How do you grip a protein surface where greasy side chains lie among prolines, charged residues and exposed backbone? A binder has to cover the nonpolar parts without leaving the polar groups stranded from water. That is the problem posed by this site on RimM, a 16S rRNA processing protein from Atopobium sp.

Target sequence: MFEELKPIARVVKTHGKKGEVVCVPTDGLPLLLHSGMHICVLPPELQGDRWYTVQSACDSSSGQLVQLKEVMHMSHAEELVGKILMAHVRDLPKDIDFQDPNVLIGKEVYDEQAGYLGILEEIMRGPSQDTWVIHGPFDEVLLPAVAEFVLGFDEQGALHVTVPNGLIEY

Starting minibinder, 73 residues: MSEEEAWRMVDEEFEKHEERLLRRIRRRRGLSEEEFQEARSRLSRAVFRKYFNPSPEAPSIAEVLEELLEELQ

Two binder helices form most of the interface. From the first, W7 lies against target L5, C40, L42 and R50, while D11 forms a salt bridge with that arginine. From the second, F48 covers target L5, L42 and M86.

All structures and binding effects here are computed predictions, not experimental measurements. Each step is compared with the baseline, the best design so far, and residues belong to the binder unless marked as the target's.

In step 1, E15->D + Q37->K weakens predicted binding. In the baseline, E15 grazes target L46 and Q37 rests on target G82. The substitutions shorten one side chain and give the other a positive charge, but the variant cannot be placed reliably on the target, so the cause stays open.

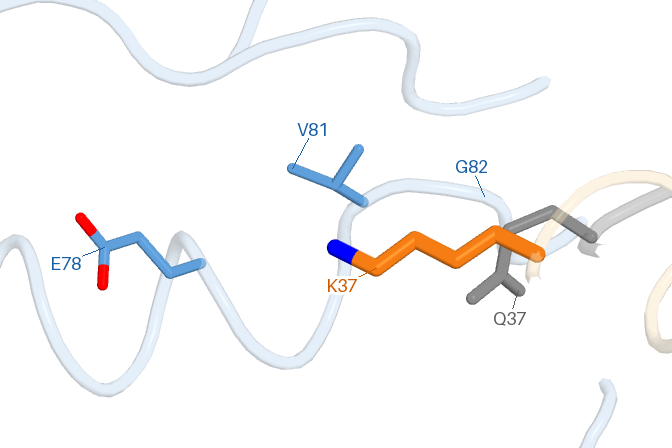
Q37->K beside target E78, V81 and G82, with the old side chain in gray, the new one in orange and target residues in blue. The close-ups each come from a single predicted structure, whose polar contacts are dashed; some don't hold up in repeat predictions, and the text doesn't count them.

Step 2 tries S2->T + A6->G, which according to the prediction binds worse than the baseline. A6 sits against target F2, which S2 only brushes. Glycine removes a methyl group and tends to loosen helices, a possible explanation, although the new binding geometry is uncertain.

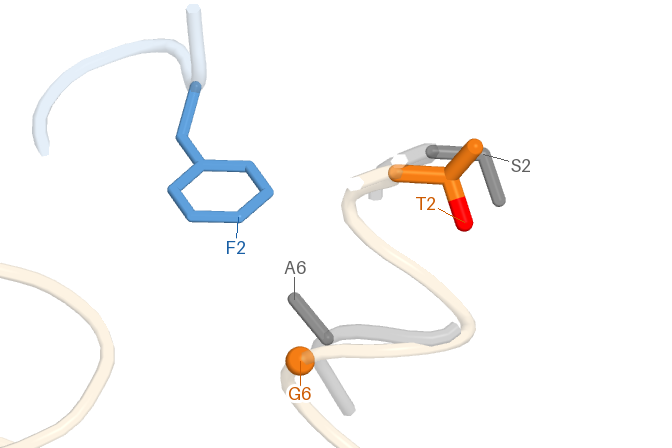
A6->G and S2->T next to target F2.

Step 3 assesses E3->N + D11->F, and its computed binding is weaker than the baseline's. E3 leans on target F2, while D11 touches target P44 and pairs with target R50. No dependable pose emerges, but phenylalanine cannot make that salt bridge, which may be part of the cost.

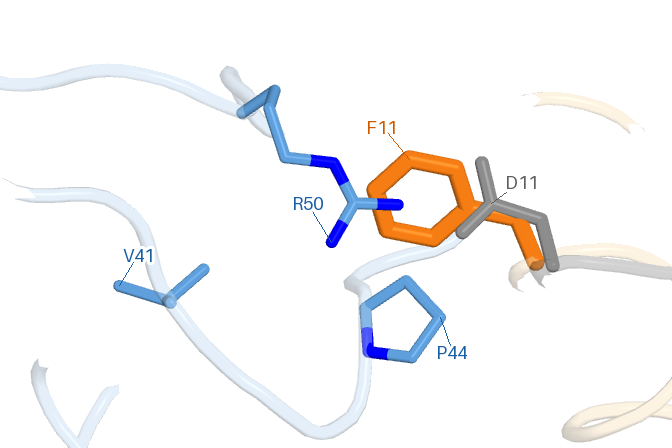
D11->F, overlaid on the baseline pose, with target V41, P44 and R50.

Under M1->L in step 4, predicted affinity falls. M1 makes only glancing contact with target F2, and the leucine variant has no trustworthy placement. The contacts do not explain this result.

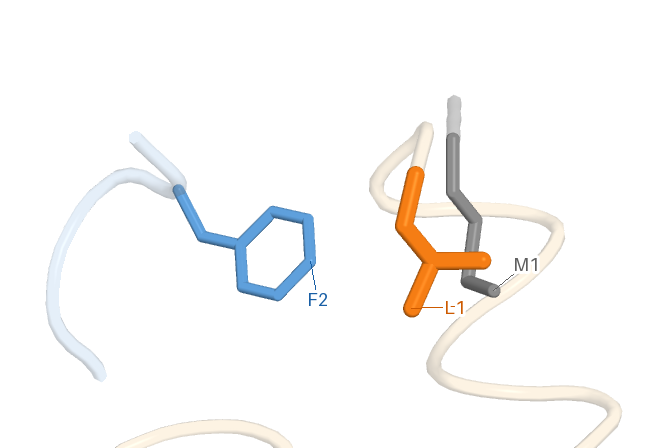
M1->L near target F2.

The V10->I + F14->E + Y51->F variant of step 5 is expected to bind worse. V10 and Y51 just reach target L42 and F2, respectively, while F14 lies on target P43. Aromatic rings suit proline's nonpolar face, so glutamate is a plausible culprit, though the substitutions come together and the resulting pose is unclear.

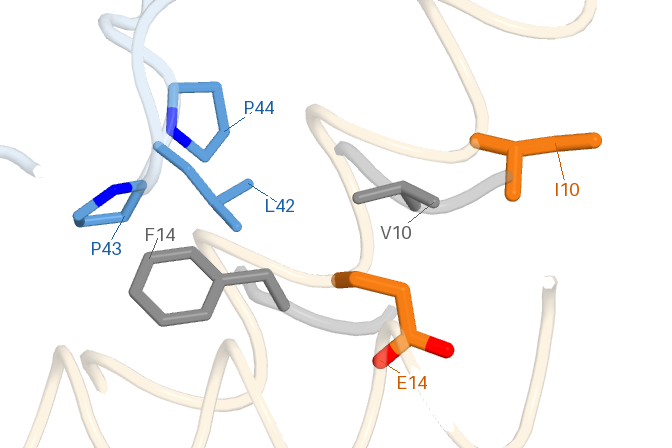
F14->E and V10->I, superimposed on the baseline pose, with target L42, P43 and P44.

In step 6, S2->F + S41->L + F48->L weakens modelled binding. The original serines skim target F2 and I84, whereas F48 spans the hydrophobic patch of target L5, L42 and M86. Leucine may cover that patch less fully, but there is no reliable complex to check.

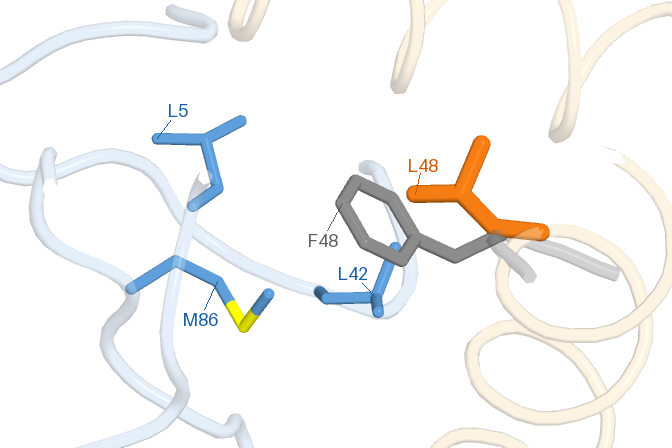
F48->L, placed in the baseline pose, facing target L5, L42 and M86.

Step 7 brings A6->V + S44->R + F48->Y, predicted to bind worse than the baseline. All three enlarge residues already in contact, including S44, which nestles against target L42 and P43. Crowding is a reasonable guess, with the variant's placement again unresolved. The starting design remains the baseline.

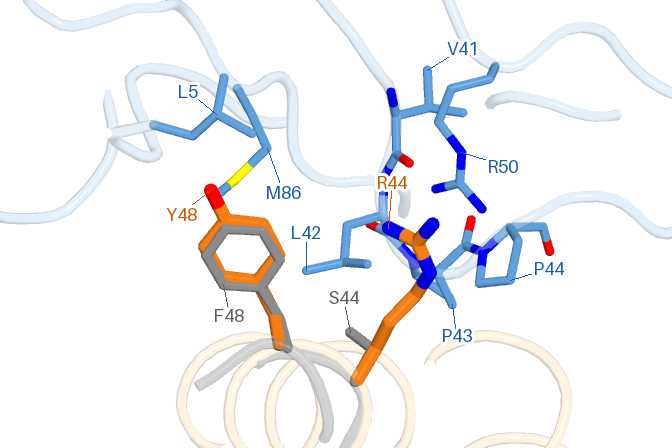
F48->Y and S44->R, overlaid on the baseline pose, amid target residues including L5, L42, P43 and M86.

Step 8 assesses E15->R alone, and its predicted binding is stronger than the baseline's. Arginine only grazes target L46, as glutamate does. Elsewhere, W7 gains contact with target P44, and R40 no longer sits close to the similarly charged target K83. The benefit may therefore be indirect. R15 is carried forward.

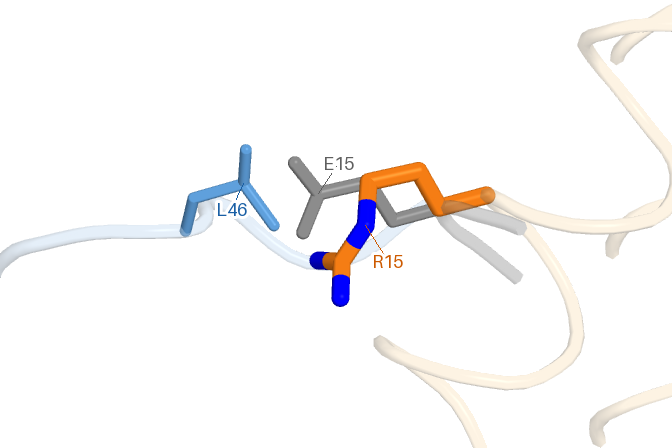
E15->R alongside target L46.

Under Q37->H + N53->Y in step 9, computed affinity rises. Histidine keeps the contact with target G82 and extends to target V81. Tyrosine retains asparagine's hydrogen bond to the backbone of target L5, adds one to the backbone of target E3, and rests against target E4. These gains seem to outweigh the contacts lost between W7 and target P44 and between R45 and target I84. Both substitutions join the baseline.

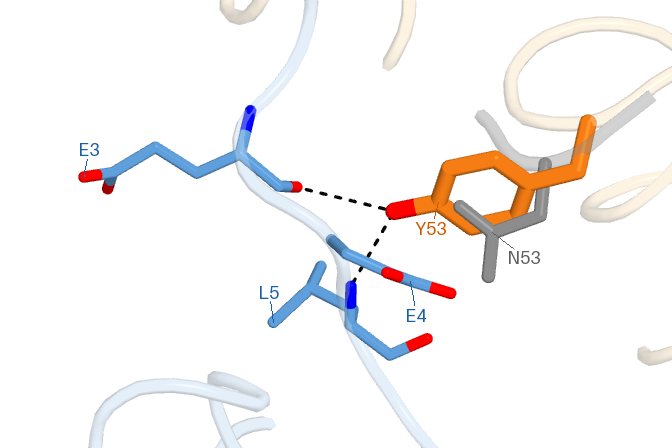
N53->Y along target E3, E4 and L5.

The R28->I + S41->N + R45->L variant of step 10 is predicted to bind far better. Where serine hardly reaches the surface, N41 hydrogen-bonds to the backbone of target G82 and presses against target I84. L45 also settles on that isoleucine, giving up arginine's contact with target P7 and its salt bridge to target D27. F14 gains target P44 and R40 gains target P43, while H37 loses target V81.

A backbone hydrogen bond beside nonpolar packing plausibly suits this stretch of strand. Position 28 makes no lasting contact in either form, but no substitution can be credited individually. All three are kept.

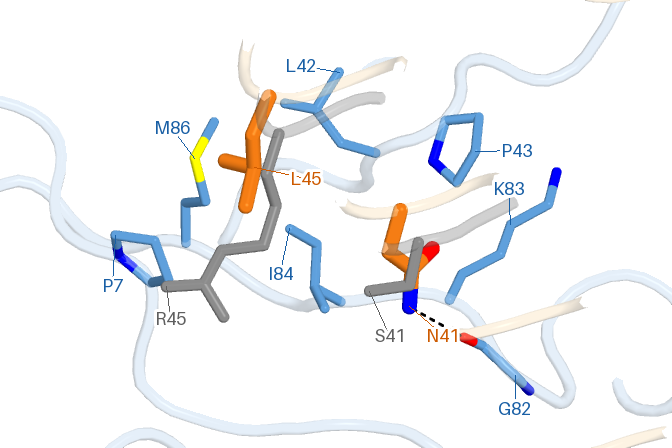
R45->L and S41->N with target residues including P7, L42, G82 and I84.

In step 11, R15->I + H37->Q weakens predicted binding, so the baseline stands. Neither residue at position 15 engages the target steadily, and glutamine touches target G82 just as histidine does. The contacts offer no clear explanation.

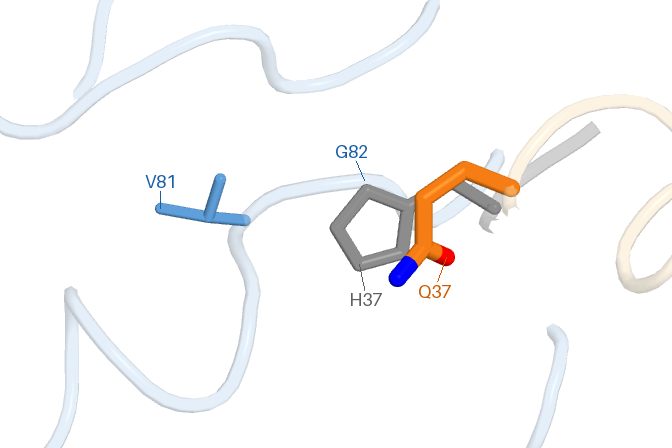
H37->Q beside target V81 and G82.

Step 12 tries E33->L + H37->Y + S44->A, which according to the prediction binds better than the baseline. Y37 covers target V81 as well as G82, and A44 meets target L42 and P43, where the baseline's serine meets only the proline. A broader ring and a small nonpolar side chain may each fit this surface more snugly. Position 33 has no persistent contact before or after. The trio is carried forward.

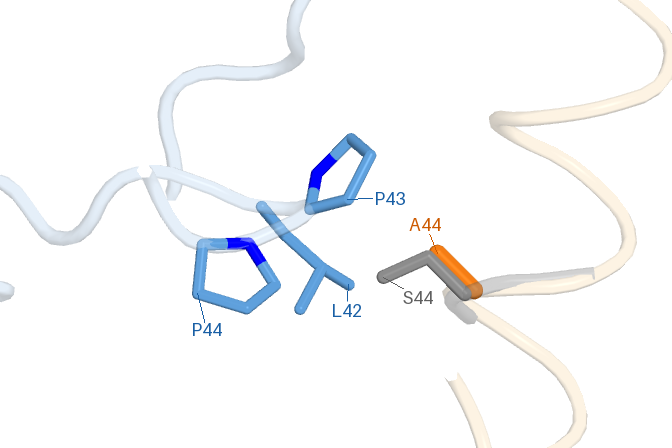
S44->A facing target L42, P43 and P44.

Step 13 assesses R15->K + N41->L + Y53->H, and its modelled binding is far weaker than the baseline's. L41 still touches target I84 and reaches target R10, but its side chain cannot hydrogen-bond to target G82. H53 stays against target E4 yet loses the bonds to the backbone of target E3 and L5. R40 also leaves target P43, while position 15 remains disengaged. The missing hydrogen bonds are the likeliest explanation, and the variant is dropped.

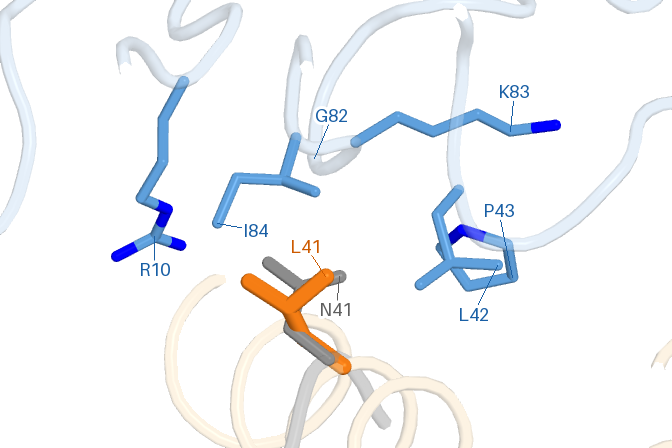
N41->L among target residues including R10, G82 and I84.

Under Y37->R + L45->V + F52->W in step 14, expected affinity falls sharply. Arginine scarcely reaches target V81 and G82, which tyrosine covers, and the shorter V45 trades target L42 and I84 for target P7. W52 keeps target F2, adds target L5 and bonds to the backbone of target E3, but Y53 loses its own bond there. R40 again approaches the positive target K83. Poorer packing and charge repulsion may together outweigh the new contacts, and the baseline is retained.

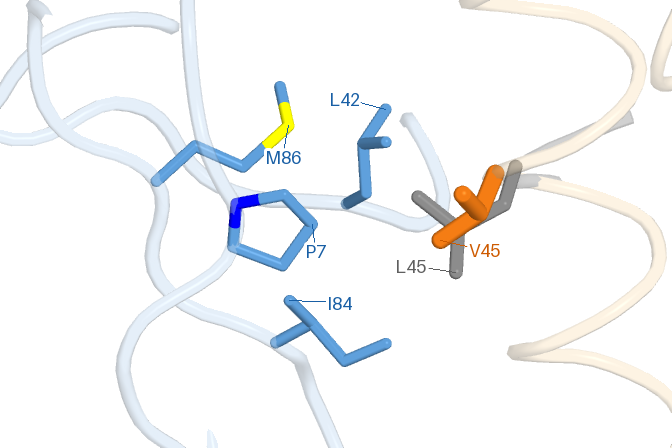
L45->V with target P7, L42, I84 and M86.

The Y37->F + F48->L + F52->Y variant of step 15 is predicted to bind worse. F37 preserves the contacts with target V81 and G82, but L48 loses target L5. Y52 reaches that leucine, stays on target F2 and forms a backbone-to-backbone hydrogen bond with it. L45 gains target P7 and M86, while Y53 gains packing against target L5 but loses its bond to target E3. The added contacts apparently do not repay the losses, and none of these substitutions is kept.

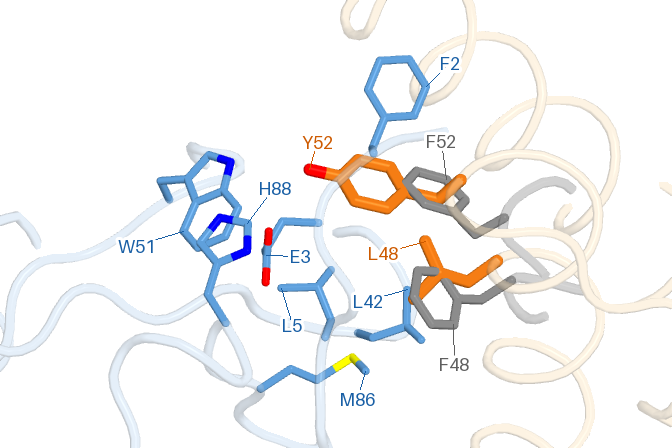
F48->L and F52->Y with target residues including F2, E3, L5, L42 and M86.

The best design overall comes from step 12 and is predicted to bind far better than the start, with a confidently modelled interface. It carries E15->R + R28->I + E33->L + Q37->Y + S41->N + S44->A + R45->L + N53->Y.

Final sequence: MSEEEAWRMVDEEFRKHEERLLRRIRRIRGLSLEEFYEARNRLALAVFRKYFYPSPEAPSIAEVLEELLEELQ

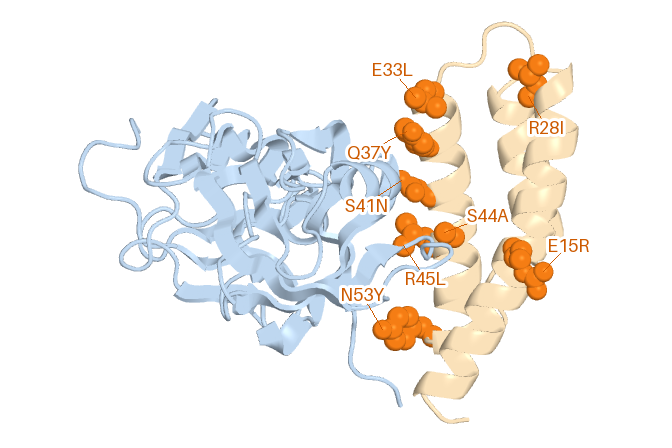
The final complex, with the target in pale blue, the binder in pale orange and side chains that differ from the start as orange spheres.

What the predictions favor on this target is a nonpolar center flanked by hydrogen bonds to backbone. The center uses a small A44, an aliphatic L45 and an aromatic F48 to cover target L5, L42, P43, I84 and M86. On one side, the amide of N41 engages the backbone of target G82, beside an aromatic ring at position 37. On the other, Y53 engages the backbone of target E3 and L5. The rings of W7, F14 and F52 extend the packing, while acidic D11 and E34 pair with target R50 and R10, respectively. Arginine is favored over glutamate at position 15, despite making little contact.

The predictions argue against replacing F48 with leucine or tyrosine, putting a bulky arginine at 44, shortening L45, placing lysine or arginine at 37, or giving up the D11 salt bridge, the F14 ring or the hydrogen bonds at 41 and 53. These lessons come from combined substitutions, so each is an inference. Together they suggest securing the central packing and the backbone bonds before reaching for extra contacts.